# Shaping a minibinder for a HigA antitoxin

A tryptophan on one of the target's helices marks this binding site, with aliphatic side chains, other aromatic rings and several arginines nearby. The target is a HigA family addiction module antidote protein from Hyphomicrobiales, possibly a single domain of it, and the binder is a helical protein of 64 residues.

Target sequence: MNAETDISPAREADLNEISAQDVEDILADYRSADDVTPMHPGELYRIWVMERRNLKVVDVARIAGISREMLHRILRGDAPITARTALGLAEAANNEPEFWLRAQMIYDLWHERERRRAKSAACA

Starting binder: MKKYTAREIFKAAKENDVPANMVQAVILAIKEDPEFGKELIEDIKERYEKNPDKPLVELFLGLQ

Structure prediction before any mutation:
């Protein structure tokens, strides 16, 4: 039995895997960018789900149980993704609603922290 | 045609000034929804391998 021969097929399959250590190494490379504005999750949905998969607004709005106008607002970043819309949007995307809610939480917290930072600076 | 690992794609993203918020969003997808995150990184890898002259930021944005 040759251990190197057994490794080669597994290594090629592993080219697509990202380990927990890889995640930490990548995040460390971007630590100095902590003050960068997060992307709105609606914009991520537009790019990664609608455009990448060529999905139609009418179909996604129907699956998500929201109006086309509300979906357009979400996709522009003009309306938040809520728990209710996250369930529908994730169903249409065939992914987990927690991702969309986490992205929204990060976006909201960053903007609230920035608002507070700017208010404190103005009072100085 | 050169093949890339996911790790090499992220290293190239840093070296090619892909905005940090785009990279952080892909990492969030990998952590919160591994199957969805793998799909995203696979698509980016395949497009980069097929057309390495295309700016990497366009691949993260899903532009053709």
């Amino acid at each position: 039995m040759n251990a190197e021969t057994d490794i080669s097929p597994a290594r090629e399959a592993d080219l697509n895997e990202i380990s927990a250590q890889d995640v930490e190494d990548i995040l460390a490379d971007y630590r100095s960018a902590d003050d960068v504005t997060p992307m709105h999750p609606g914009e991520l949905y537009r790019i990664w789900v609608m455009e990448r998969r060529n999905l139609k607004v009418v179909d996604v709005a129907r699956i998500a149980g929201i109006s086309r106008e509300m979906l357009h607002r979400i996709l522009r970043g003009d309306a938040p993704i809520t728990a209710r819309t996250a369930l529908g949007l994730a169903e249409a995307a065939n992914n987990e609603p927690e991702f969309w809610l986490r992205a929204q939480m990060i976006y909201d917290l960053w903007h609230e922290r920035e608002r507070r930072r700017a208010k404190s600076a103005a009072c100085a | 045609m050169k093949k890339y690992t996911a790790r090499e794609i992220f290293k190239a993203a840093k070296e090619n000034d892909v905005p940090a918020n785009m990279v952080q969003a892909v990492i969030l997808a990998i952590k919160e929804d591994p199957e969805f995150g793998k799909e995203l990184i696979e698509d980016i890898k395949e497009r980069y391998e097929k057309n390495p002259d295309k700016p990497l930021v366009e691949l993260f944005l899903g532009l053709q």

All structures and outcomes here are computed, not measured: each effect comes from comparing predicted complexes. Every variant is built on the best design so far, the incumbent, and judged against it. Substitutions always refer to the binder.

## 1. A13Q+E42Y

Binder A13, in helix 1, grazes target Y30, while E42, in helix 3, hydrogen-bonds to target N16. The variant is predicted to bind much more weakly. Q13 hydrogen-bonds to Y30, and Y42 lies against target R11, D14, L15 and I18, but the binder shifts and its R7 loses a salt bridge to target D22. The larger side chains may gain their contacts at the expense of the overall fit.

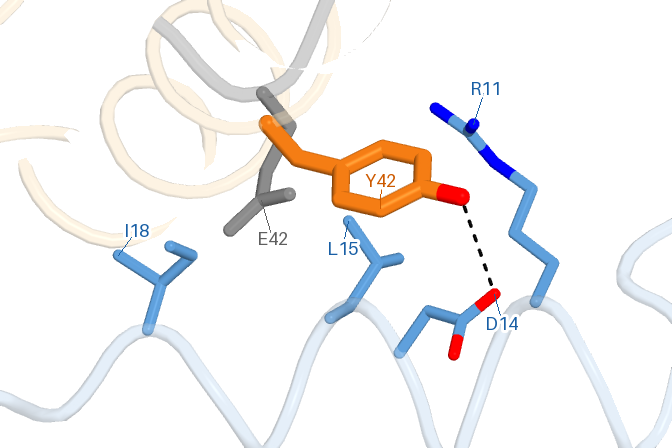
E42Y near target R11, D14, L15 and I18, with the old binder laid onto the new pose; the old side chain is gray, the new one orange and the target's residues blue. Each close-up shows one of several predicted models, with close polar atoms joined by dashes; a bond that most other predictions lack is treated as absent in the text.

## 2. A29I

In binder helix 2, A29 rests against target F99. With isoleucine, the modelled interaction gets weaker. I29 reaches target W48 as well as F99, but binder M22 loses contact with target M39. The branched side chain probably needs more room than these rings allow.

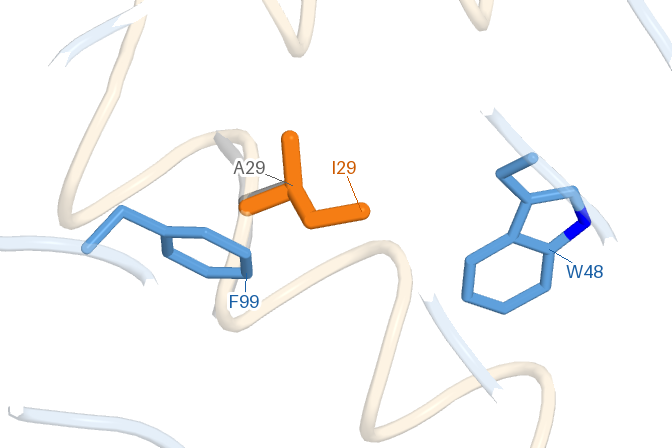
A29I with target W48 and F99.

## 3. D33Y

Binder D33, in the loop after helix 2, hydrogen-bonds to target N95 and the backbone of E96, despite lying near E96's negative charge. Tyrosine is computed to be strongly unfavorable, and the binder can no longer be placed reliably. Removing the charge clash evidently does not suffice; the short hydrogen-bonding side chain may be what matters.

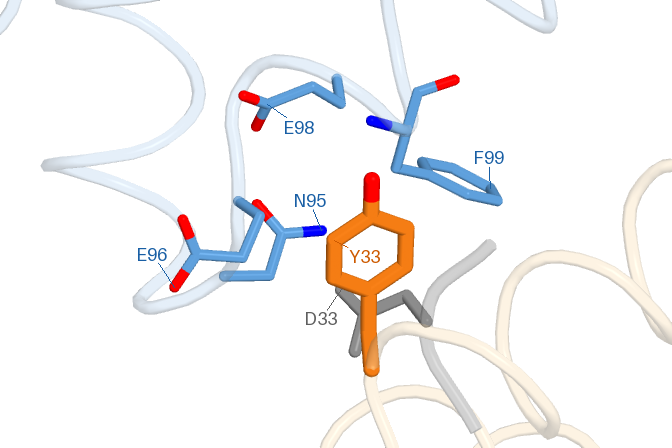
D33Y with target N95, E96, E98 and F99.

## 4. N21V

Binder N21, early in helix 2, touches target V36 and M39 and hydrogen-bonds to the backbone of T37. The modelled interaction gets much weaker with valine. V21 contacts the whole target stretch from V36 to M39, but its side chain cannot hydrogen-bond. Extra nonpolar contact seems a poor trade for satisfying that loop's backbone.

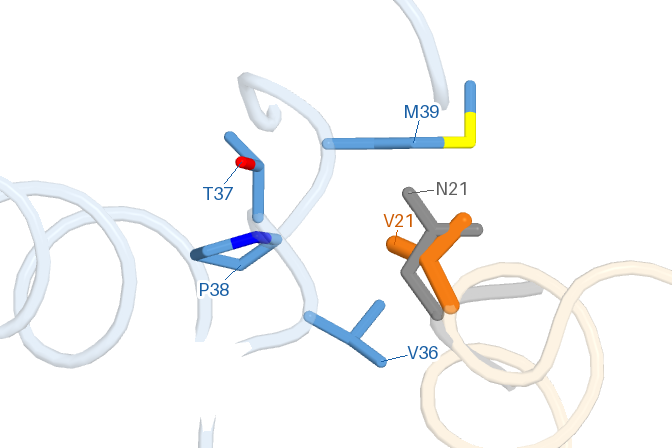
N21V with target V36, T37, P38 and M39.

## 5. M22L+K38D

Binder M22 sits against target M39, and K38, in helix 3, has no consistent partner. This variant is predicted to bind more tightly and becomes the incumbent. L22 keeps the M39 contact, while D38 brushes target L15 and N16. Less flexible leucine might help, as might the altered charge, but the contacts do not show which substitution is responsible.

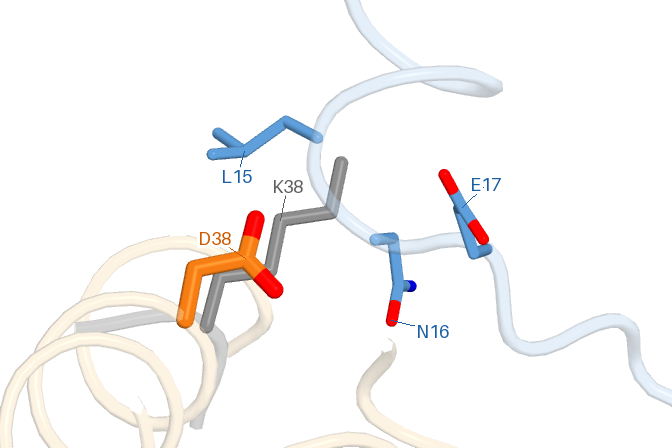
K38D with target L15, N16 and E17.

## 6. A25V

Binder A25, in the middle of helix 2, nestles against target L44 and W48. Valine is predicted to bind far more weakly, with no dependable arrangement of the complex. The likely cause is crowding: a methyl group fits where a branched side chain would push the helix away.

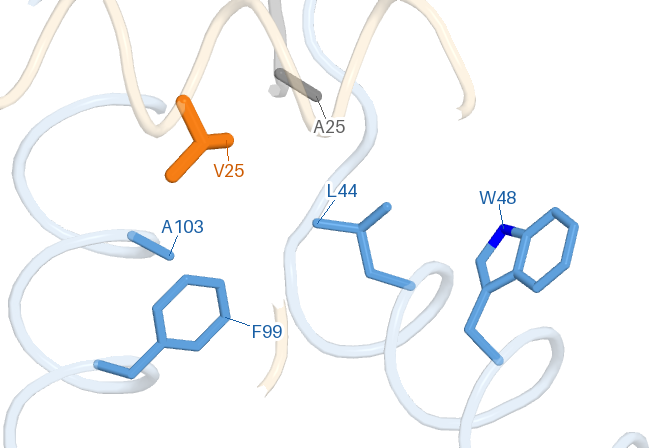
A25V with target L44, W48, F99 and A103.

## 7. D33N+D43E

Binder D33 hydrogen-bonds to the target's N95–E96 loop, and D43, in helix 3, forms a salt bridge with target R52. Together the substitutions are computed to be very unfavorable, leaving the binder's position uncertain. Both look conservative, yet one removes a charge and the other lengthens a side chain. Either could upset a precise polar geometry.

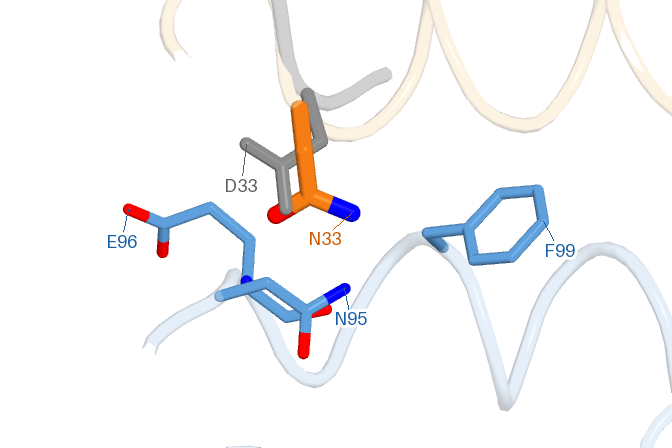
D33N with target N95, E96 and F99, the variant laid onto the earlier design's pose.

## 8. K14W+F36L

Binder K14 forms a salt bridge with target D29, while F36 lies among target W48, V49, N95, F99 and W100. The modelled interaction gets far weaker. W14 only skims target Y30, and L36 retains just F99. An underfilled aromatic pocket is a plausible cause, though the lost salt bridge may also contribute.

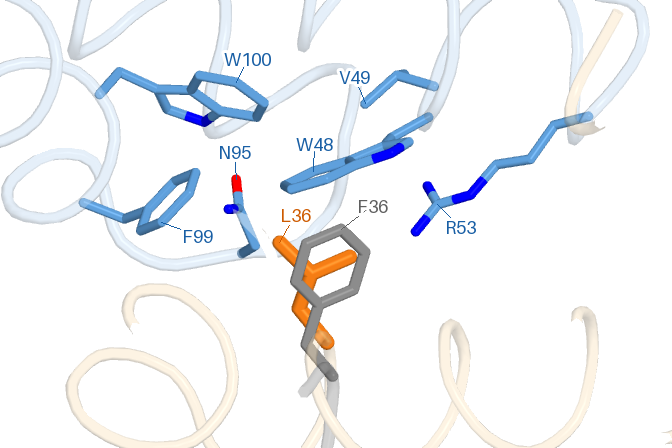
F36L with target W48, V49, R53, N95, F99 and W100.

## 9. D43E+F60T

Binder D43 pairs with target R52, and F60, in helix 4, hydrogen-bonds through its backbone to target W48. The pair is predicted to bind much more weakly, and no trustworthy binding mode emerges. D43E is shared with variant 7, which makes it suspect without isolating it. Losing the F60 ring could also disturb the binder's own packing.

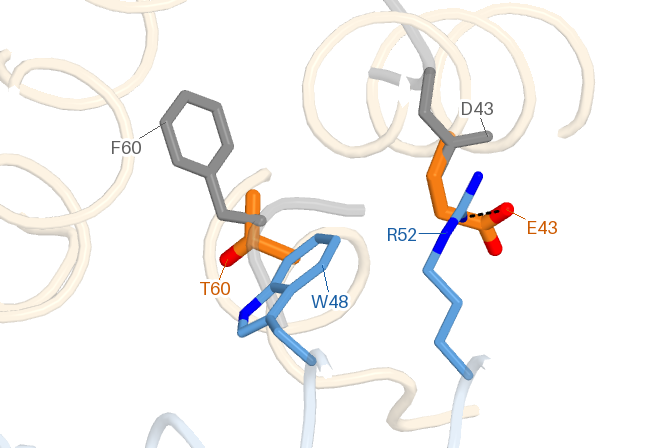
D43E+F60T with target W48 and R52.

## 10. L28F+E32R

In binder helix 2, L28 contacts target F99, R102, A103 and I106, and E32 forms a salt bridge with R102. The change is computed to be highly unfavorable. F28 loses A103 and I106, R32 pairs with target E98, and the binder moves, breaking the bond between its N21 and target T37. Added bulk and reversed charge could each displace the helix.

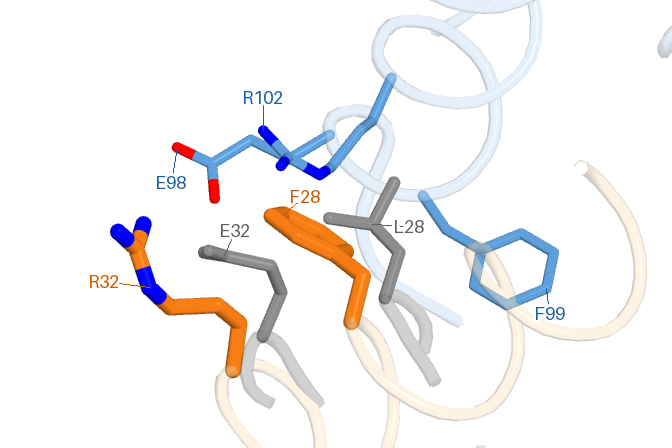
L28F+E32R with target E98, F99 and R102, the old binder laid onto the new pose.

## 11. E42V+F60Y

In the incumbent, binder E42 lightly touches target L15, and the F60 backbone bonds to target W48. The variant is predicted to bind far more weakly. V42 has no stable partner and Y60 keeps the backbone bond, so the contacts hardly explain the loss. Valine's poor helix propensity or an awkwardly placed hydroxyl might strain the binder itself.

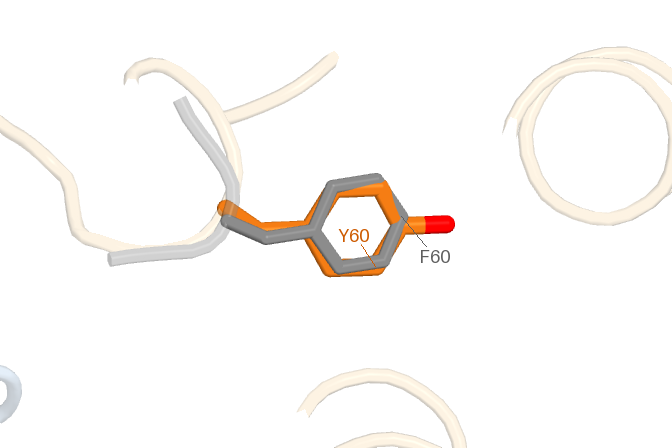
F60Y, with no target residue close enough to be drawn.

## 12. T5R

Binder T5, just before helix 1, makes no lasting contact with the target. With arginine, the modelled interaction gets much weaker. R5 grazes target L15, the binder shifts, and its E39 loses a salt bridge to target R52. Threonine often caps the start of a helix, so the cause may be structural.

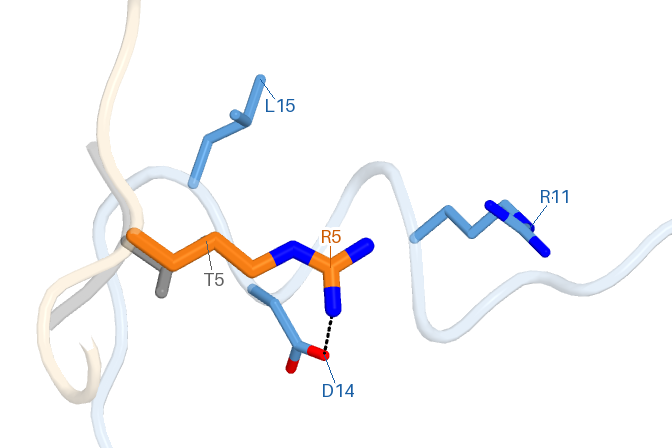
T5R with target R11, D14 and L15, the old binder laid onto the new pose.

## 13. R7K+E35K

Binder R7, in helix 1, forms a salt bridge with target D22, while E35, in helix 3, has no regular partner. The modelled interaction gets stronger, and this variant takes over as incumbent. K7 preserves the salt bridge and K35 just reaches target N94. Removing an acid near target E96 may ease repulsion, but neither substitution is tested alone.

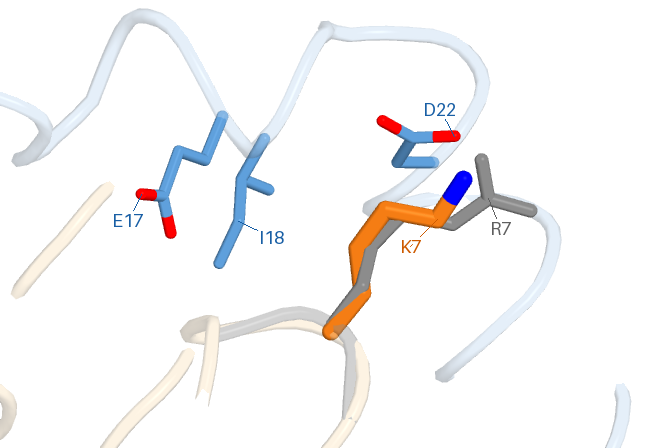
R7K with target E17, I18 and D22.

## 14. K14R+D38N

Binder K14 hydrogen-bonds to the backbone of target D29, and D38 leans on target L15. Predicted binding is essentially unchanged, so the incumbent stays. R14 still touches D29 without the hydrogen bond, N38 skims target E17 and I18, and binder Q64 gains a bond to the backbone of target R52. These similar side chains may be tolerated, or their effects may cancel.

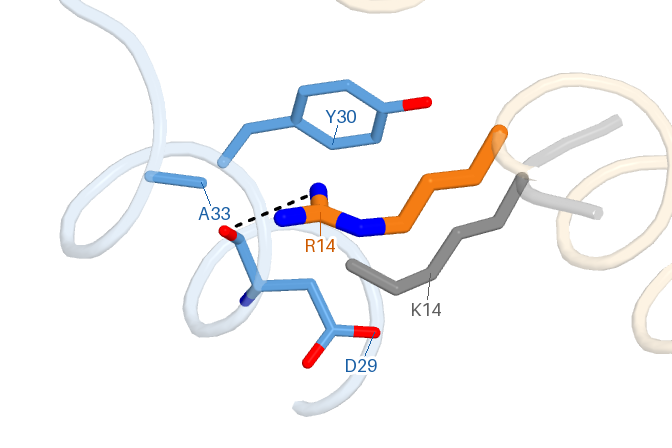
K14R with target D29, Y30 and A33.

## 15. L61K

Binder L61, in helix 4, makes only glancing contact with target I47 and W48. Lysine is predicted to bind more tightly and joins the incumbent. K61 settles against I47, with no salt bridge. Its hydrocarbon stem probably covers the isoleucine while its charged tip stays in water.

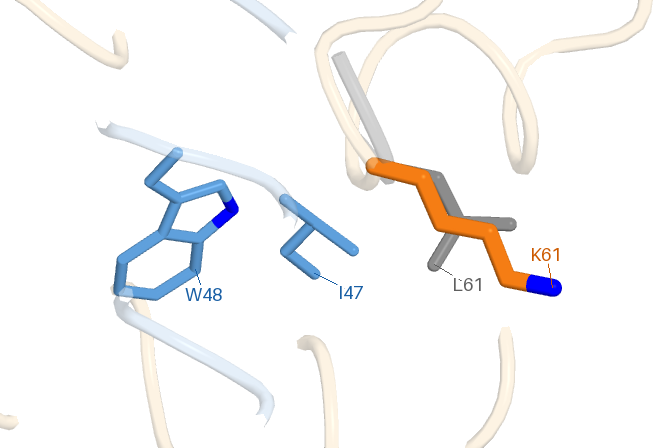
L61K with target I47 and W48.

## 16. K35Y

Binder K35 has no persistent target contact in the incumbent. With tyrosine, the modelled interaction stays about the same, and lysine is retained. Y35 finds no partner either, suggesting that this position does not need a positive charge.

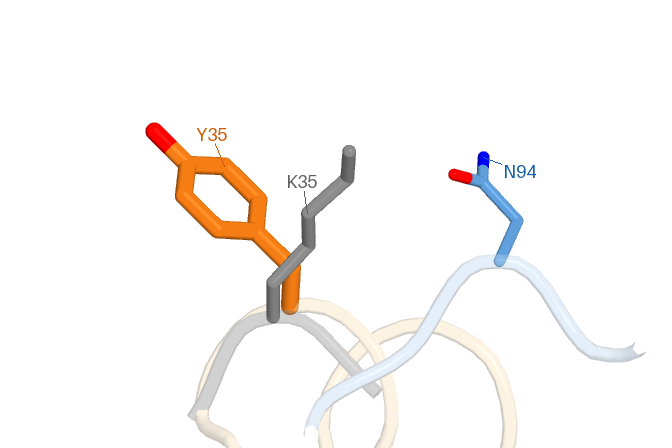
K35Y with target N94.

## 17. L40H+R47W

In binder helix 3, L40 lies against target W48 and R52, while R47 only brushes R52. The combination is computed to be strongly unfavorable and is discarded; the model cannot settle on a placement for the binder. Polar histidine may suit the W48 surface poorly, but the bulky new tryptophan could equally be responsible.

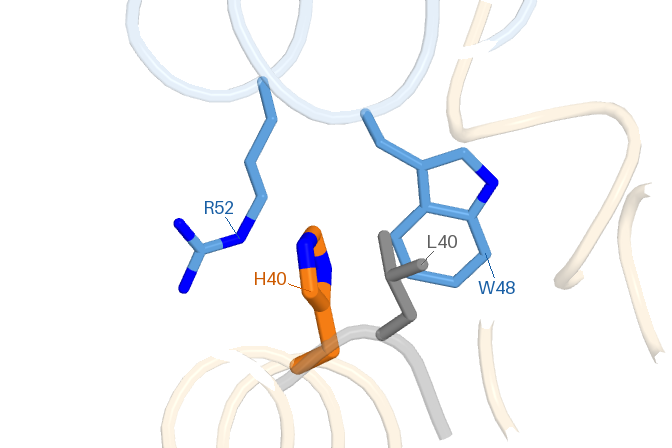
L40H with target W48 and R52.

## What this target wants from a binder

The best design comes from variant 15 and carries R7K+M22L+E35K+K38D+L61K. It has a confidently modelled interface and is predicted to bind much more tightly than the starting design.

Final binder: MKKYTAKEIFKAAKENDVPANLVQAVILAIKEDPKFGDELIEDIKERYEKNPDKPLVELFKGLQ

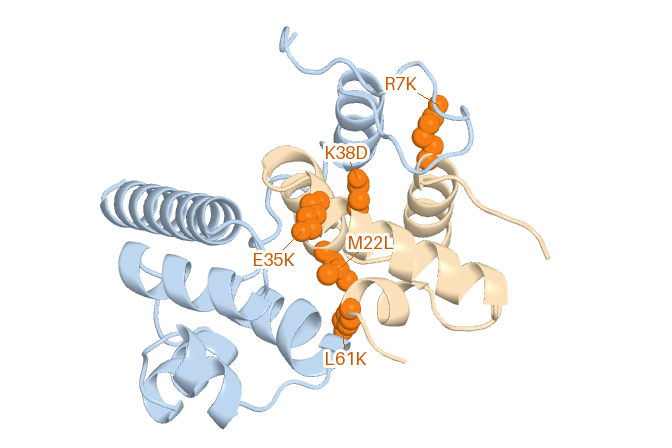
The whole final complex, with the target pale blue, the binder pale orange and the side chains that differ from the start as orange spheres.

The predictions favor a closely fitted nonpolar center. Binder A25 and A29 are best kept small where they face target L44, W48 and F99. The larger hydrophobic side chains of binder L28, F36 and L40 cover the surrounding surface, although the evidence for keeping them comes only from paired substitutions.

Around that center, the predictions favor specific polar partners: binder N21 for the backbone of target T37, and binder D33 for the target's N95–E96 loop. The best design also sets acidic E32, E39 and D43 against target R102, R52 and R53, and basic K7 against target D22.

The computed gains come from substitutions that leave the center intact, most clearly lysine at binder position 61 beside target I47. What the predictions disfavor is added bulk at positions 25 and 29, loss of the hydrogen-bonding side chains at 21 and 33, and arginine in place of the likely helix cap at 5, even when the replacement brings new contacts.